Side-chain swaps in a minibinder against PqqD

The binder covers a mostly helical surface of coenzyme PQQ synthesis protein D (PqqD). A helix near the target's C-terminus runs through the site, presenting a mixture of charged, polar and nonpolar side chains. The N-terminal helix adds to this surface, as does a stretch in which a strand leads through a loop into another helix.

The target sequence is: MSKSNDVLDIVFKITDGLEYEVAENSVVTILEKQDHKIQKFFRKLKARIPKYKKIELDEYSSFVFLQIDGQRTVREIGKNLEAKYGEESHPLYERLLVFLNHIEVNCHYIERLDI

The starting design, a 75-residue minibinder, is: DEPLKTKDPLAFERHISRFLNRIVRIIYRLRRQGYSEEEIKEIVIRRLRRYYPGFGVSEELIDVLADLLYEEAMQ

The binder meets the target mainly through its first and third helices and a loop. All structures and binding effects described here are computed estimates, and none has been tested by experiment. Each trial makes one or more swaps in the parent sequence, meaning the best design up to that point, and is judged against it.

1. Pro9Glu + Leu65Asn gives a much poorer predicted binder. In the parent sequence, Pro9 of the first helix rests against target Ile55 and Leu57, while Leu65 of the third helix lies against target Glu94 and Val98. The variant cannot be placed reliably on the target, so its contacts are unknown. Both swaps put polar groups beside nonpolar target side chains, a plausible cost, but their effects cannot be separated.

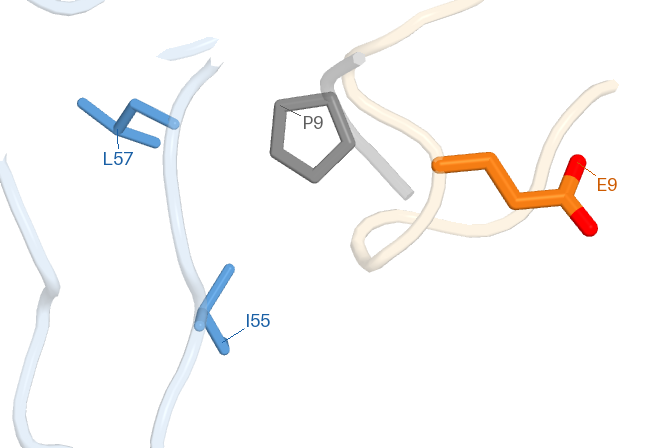
Pro9Glu beside target Ile55 and Leu57, with the old side chain in gray, the new one in orange and target residues in blue. Each close-up shows one of several predicted models, with close polar atoms joined by dashes; the discussion ignores those that don't recur across predictions.

2. With Leu4Glu + Leu65Phe, the design is again a far poorer predicted binder. Binder Leu4 lies in a loop with no consistent target contact, whereas Leu65 meets target Glu94 and Val98. No dependable bound arrangement emerges for this variant either. Phenylalanine is nonpolar, but its rigid ring may fit badly in the space leucine occupies; an indirect effect of the loop swap is also possible.

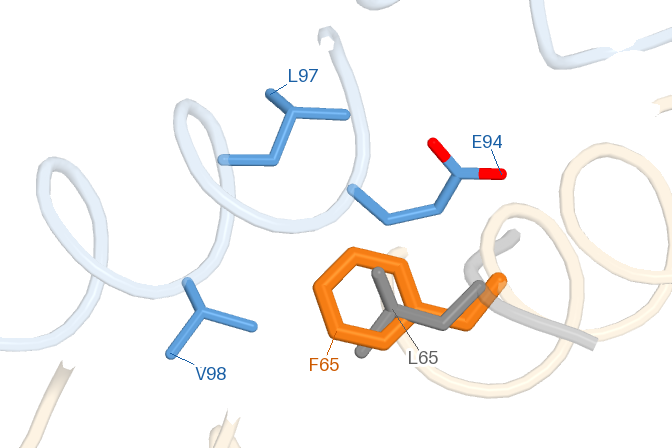
Leu65Phe with target Glu94, Leu97 and Val98.

3. Leu10Ala yields a better predicted binder and is carried forward. At this first-helix position, leucine and alanine both touch target Asp58, and the variant improves even though binder Pro9 loses contact with target Ile55. A large hydrophobic group is an indifferent partner for a carboxylate, so alanine may help by leaving the aspartate more open to water while still supporting the helix.

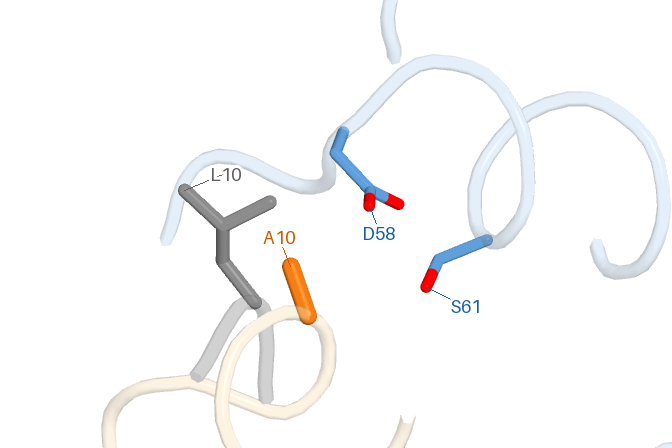
Leu10Ala near target Asp58 and Ser61.

4. Phe12Met makes the design a poorer predicted binder. The phenylalanine ring projects from the first helix to span target Val98 and His102, but methionine reaches only His102. A flexible chain seems unable to cover both residues as a broad, flat ring does, despite being hydrophobic too. The parent sequence keeps Phe12.

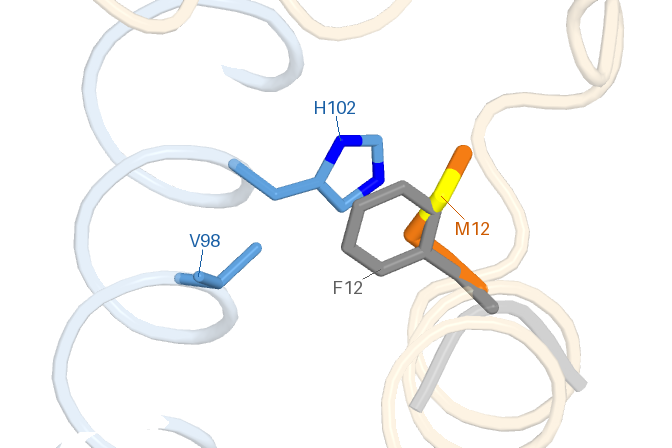
Phe12Met with target Val98 and His102.

5. The Ser17Ala variant is a better predicted binder and becomes the parent sequence, which now carries Ala10 and Ala17. Serine and alanine both sit against target Arg95, and one turn along the first helix, binder Asn21 gains a hydrogen bond to the backbone of target His90. Alanine favors a helix more than serine does, and its methyl group suits the aliphatic stem of arginine. Either property could help seat this segment.

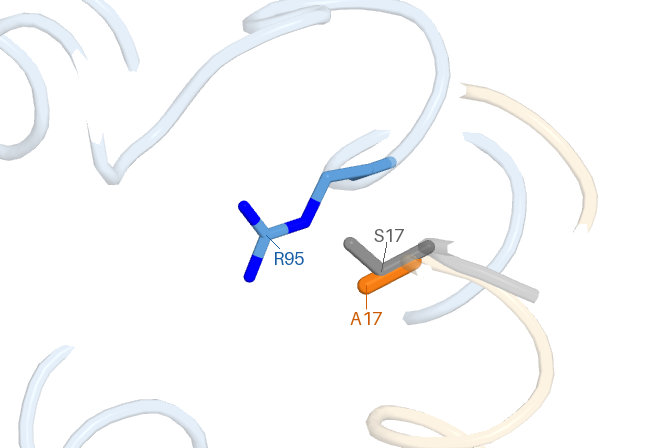
Ser17Ala next to target Arg95.

6. Glu72Phe produces a poorer predicted binder. Binder Glu72, in the third helix, touches target Pro91 and lies near the negative charge of target Glu94. Phenylalanine removes that apparent repulsion, retains Pro91 and adds contact with target His90, so the contacts do not explain the decline. One possibility is that this position benefits from a well-hydrated side chain. Glu72 stays.

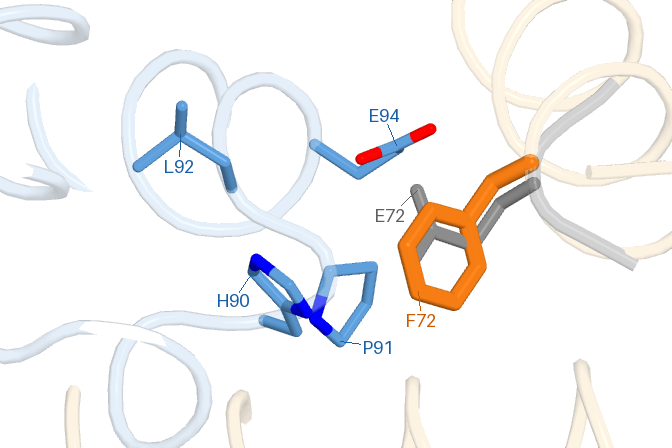
Glu72Phe with target His90, Pro91, Leu92 and Glu94.

7. Leu20Ile results in a much poorer predicted binder. Either isomer contacts target Pro91, Glu94 and Arg95 from the first helix, and the differences appear elsewhere. Binder Asn21 and Phe55 lose their hydrogen bonds to target His90 and Asn106, respectively, and binder Lys7 no longer rests against target His102, although binder Leu61 gains target Leu97. Isoleucine branches at the beta carbon, next to the backbone, and that shape may shift how the helix sits on the target.

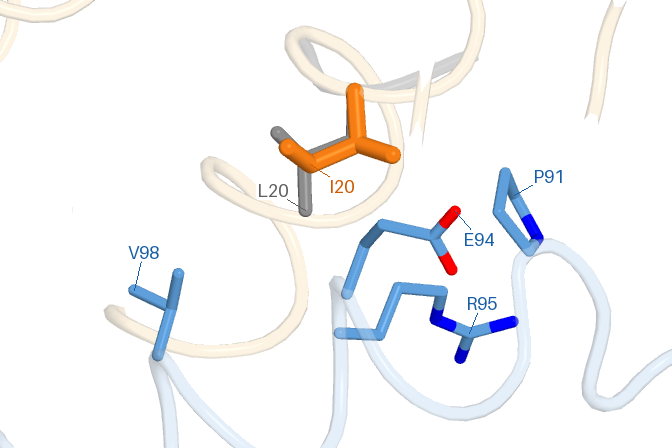
Leu20Ile among target Pro91, Glu94, Arg95 and Val98.

8. After Leu61Ile, the design is a poorer predicted binder. Leucine at this third-helix position lies firmly against target Asn101, which isoleucine only grazes. Moving the branch toward the backbone probably withdraws bulk from the tip of the side chain, where it meets the target. The parent sequence is unchanged.

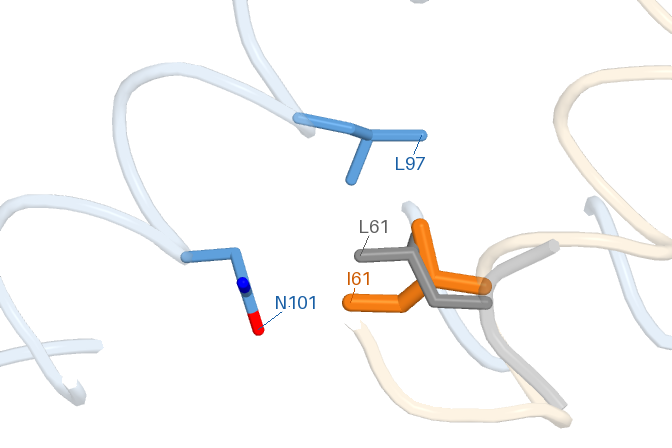
Leu61Ile near target Leu97 and Asn101.

9. Glu13Arg + Phe55Asn gives a far poorer predicted binder. Binder Glu13, in the first helix, forms a salt bridge with target Arg95 and touches target Tyr60 and Phe99, while lying near the like charge of target Asp58. Arginine reverses the arrangement, pairing with Asp58 but bringing a positive charge close to Arg95, and it loses Phe99. In the binder's loop, Phe55 contacts target His102 and Asn106 and makes a backbone hydrogen bond to the latter; asparagine gives these up and merely brushes target Val105. Either swap could account for the decline.

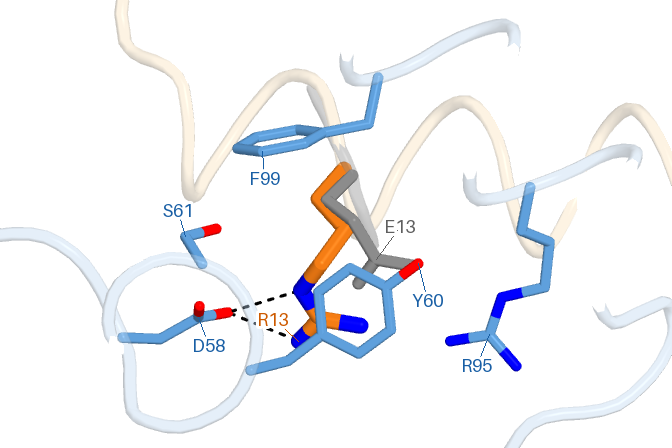
Glu13Arg with target Asp58, Tyr60, Arg95 and Phe99.

10. The Leu69Ile variant is a much poorer predicted binder. Both side chains lie against target Glu94 from the third helix, and the backbone hydrogen bond to that residue persists, so the local contacts offer no explanation. Farther away, binder Lys7 and Asn21 lose contacts with target His102 and His90, while binder Leu65 and Glu72 gain contacts with target Leu97 and His90. Beta branching may again disturb the seating of a helix.

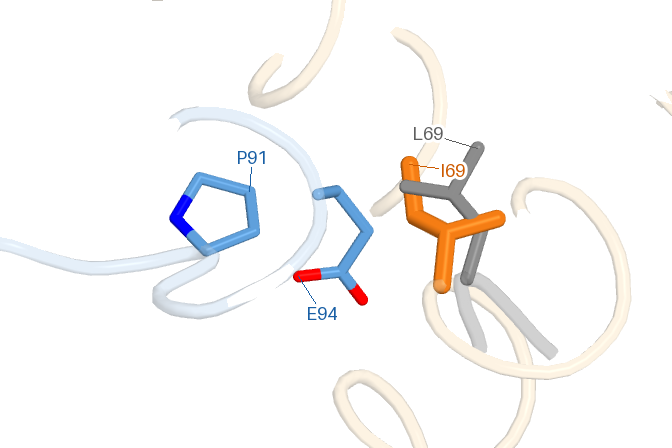
Leu69Ile beside target Pro91 and Glu94.

11. Combining Phe12Tyr + Val57Met makes a poorer predicted binder. Tyrosine keeps target His102 but loses Val98, as methionine did at position 12. In the binder's loop, Val57 skims target Asn101, and Met57 adds only a glancing touch of target Val98. Changes elsewhere include a new salt bridge from binder Arg14 to target Asp58 and loss of the hydrogen bond from binder Asn21. The added hydroxyl may reposition the aromatic ring, though this trial does not isolate it.

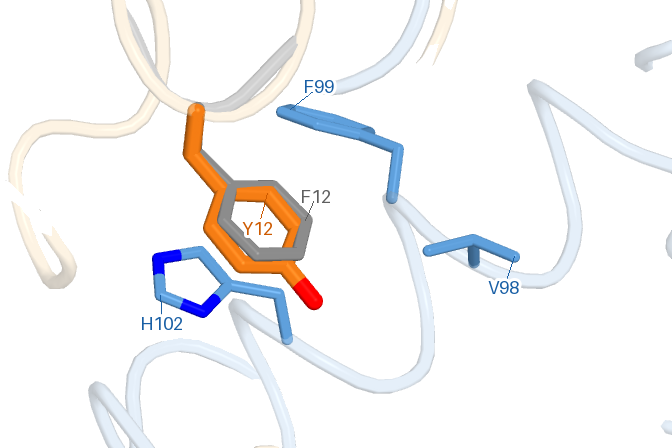
Phe12Tyr with target Val98, Phe99 and His102.

12. Phe12Asn + Leu65Asn leaves the design a far poorer predicted binder. Binder Asn12 touches target His102 and hydrogen-bonds to it, and binder Asn65 still meets target Glu94, but both positions let go of target Val98. Binder Val57 gains contact with that valine without rescuing the design. The likely reading is that small amides cannot replace the nonpolar cover around Val98, even when one adds a hydrogen bond.

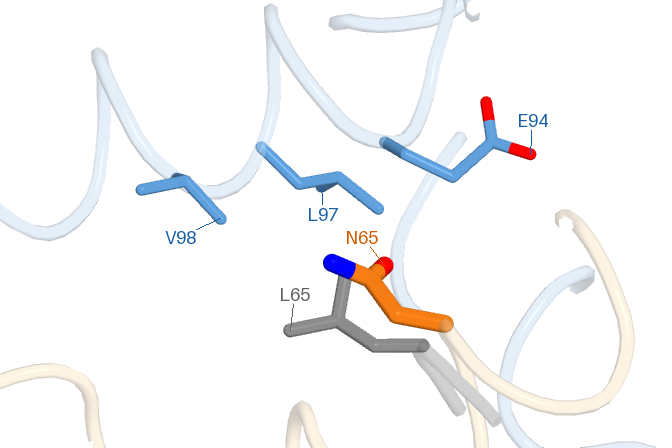
Leu65Asn near target Glu94, Leu97 and Val98.

13. Glu13Tyr gives a much poorer predicted binder. Tyrosine spreads across target Tyr60, Arg95, Leu96 and Phe99 and removes the negative charge near target Asp58, but it cannot form the salt bridge to Arg95. Binder Lys7 and Asn21 also lose contacts. Because arginine at this position likewise forfeits the bridge, pairing with Arg95 appears to matter more than added surface contact or relief of the repulsion with Asp58.

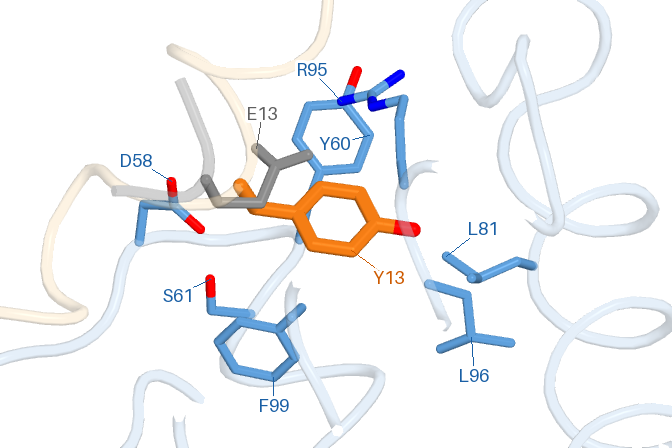
Glu13Tyr among target Asp58, Tyr60, Arg95, Leu96 and Phe99.

14. With Phe12Gln, the variant is a far poorer predicted binder. Glutamine retains target His102 and loses Val98, like every other replacement tried here. Binder Lys7 and Asn21 lose contacts as well, while binder Arg14 gains a salt bridge to target Asp58. Glutamine is similar in length to methionine yet costs more, which suggests that polarity adds a penalty beyond the loss of the ring.

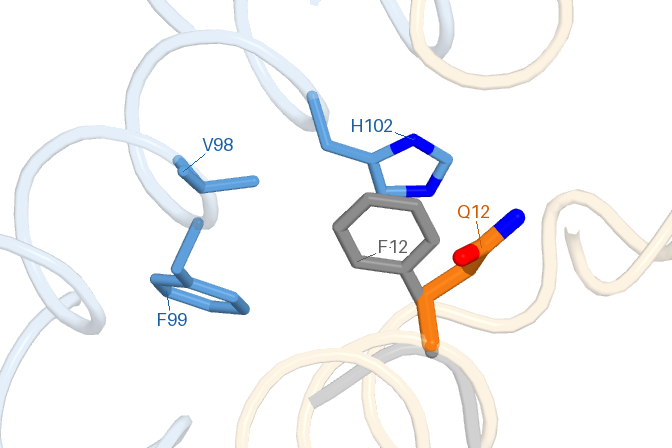
Phe12Gln beside target Val98, Phe99 and His102.

15. Pro9Arg produces a much poorer predicted binder. In the current parent sequence, proline nestles against target Leu57 and Ile103. Arginine instead contacts target Ile55 and Cys107 and forms a salt bridge with target Glu32. Nearby, binder Lys7 loses both its packing and its backbone hydrogen bond with target His102, and binder Ala10 parts from target Asp58. Compact, rigid proline probably suits this nonpolar patch and holds its neighbors in place better than a long, charged side chain can.

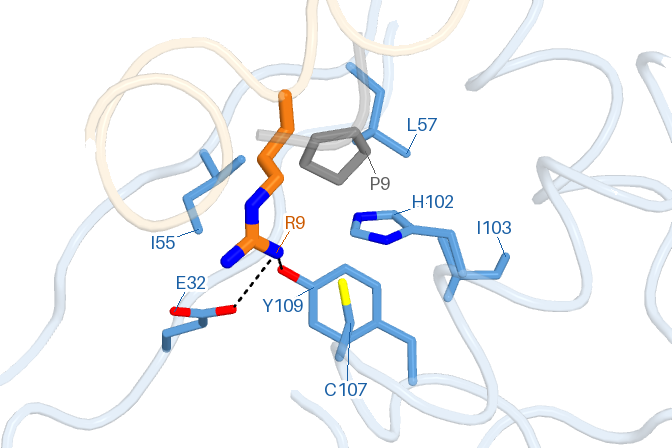
Pro9Arg with target Glu32, Ile55, Leu57, Ile103 and Cys107.

16. The Leu20Val variant is a far poorer predicted binder. Valine still touches target Pro91, Glu94 and Arg95, but other contacts along the first helix change. Binder Ala10 leaves target Asp58, binder Glu13 leaves target Phe99 and binder Asn21 loses its hydrogen bond, while binder Ile16 picks up target Arg95 and Phe99. Valine and isoleucine share a beta branch and a large penalty, strengthening the inference that position 20 depends on leucine's shape.

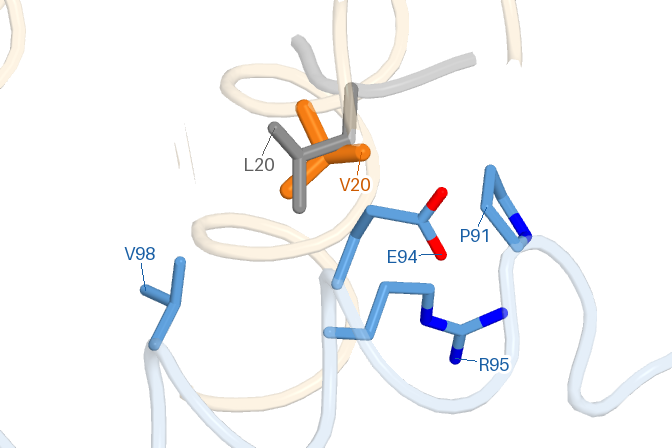
Leu20Val among target Pro91, Glu94, Arg95 and Val98.

17. Asp8Asn + Ile16Ser gives a much better predicted binder, and both swaps are kept. Binder position 8, in a loop, only grazes target Ile55 before and after. In the first helix, Ile16 rests against target Val98, which serine scarcely reaches. These contacts do not explain the gain. Removing a bulky, beta-branched residue might let the helix settle, or removing a negative charge might favor the loop, but neither swap can be credited alone.

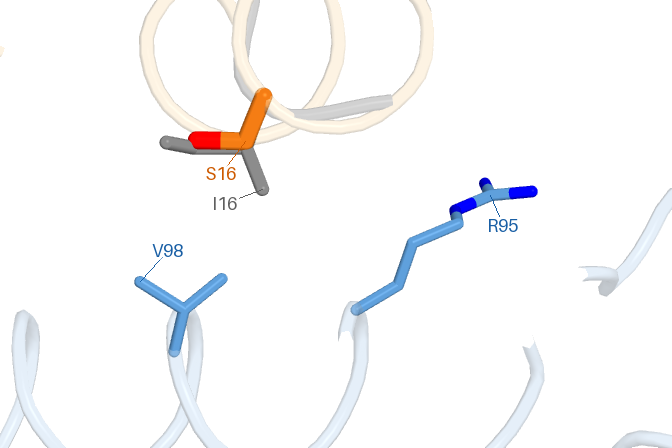
Ile16Ser near target Arg95 and Val98.

The best design overall carries Asp8Asn + Leu10Ala + Ile16Ser + Ser17Ala. It is a much better predicted binder than the starting design, and its interface is modeled with confidence.

Its sequence is: DEPLKTKNPAAFERHSARFLNRIVRIIYRLRRQGYSEEEIKEIVIRRLRRYYPGFGVSEELIDVLADLLYEEAMQ

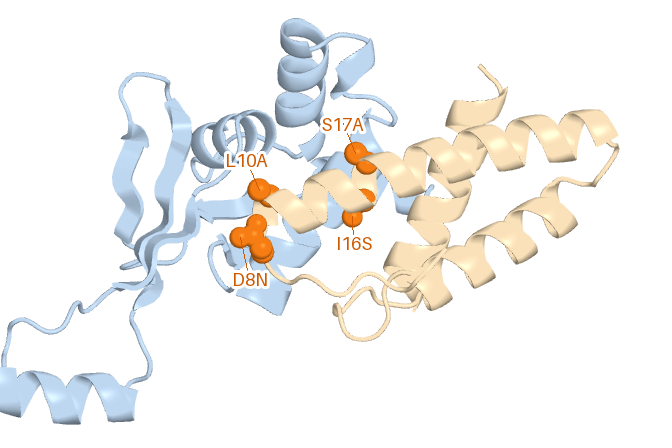
The final complex, with the target in pale blue, the binder in pale orange and the side chains that differ from the start as orange spheres.

For this surface of PqqD, the predictions favor a first helix with a few precisely shaped anchors. Binder Pro9 fits the nonpolar patch around target Leu57, Phe12 spans target Val98 and His102, Glu13 supplies a negative charge for target Arg95, and Leu20 sits among target Pro91, Glu94 and Arg95. Between these anchors, small side chains are favored: alanine at positions 10 and 17, and serine at 16, with the caveat that it is tested only together with Asn8.

In the binder's third helix, the predictions prefer leucine to isoleucine at position 61, against target Asn101, and at position 69, against target Glu94. They also prefer glutamate to phenylalanine at position 72. Binder Leu65 and the loop residue Phe55 appear worth keeping, although the evidence for each comes only from paired swaps.

The predictions disfavor beta-branched replacements for the leucines at positions 20, 61 and 69, polar or charged replacements for the nonpolar anchors, and loss of the salt bridge to target Arg95. A new salt bridge, hydrogen bond or broader contact is not enough to improve predicted binding in these trials when it comes at the expense of an anchor.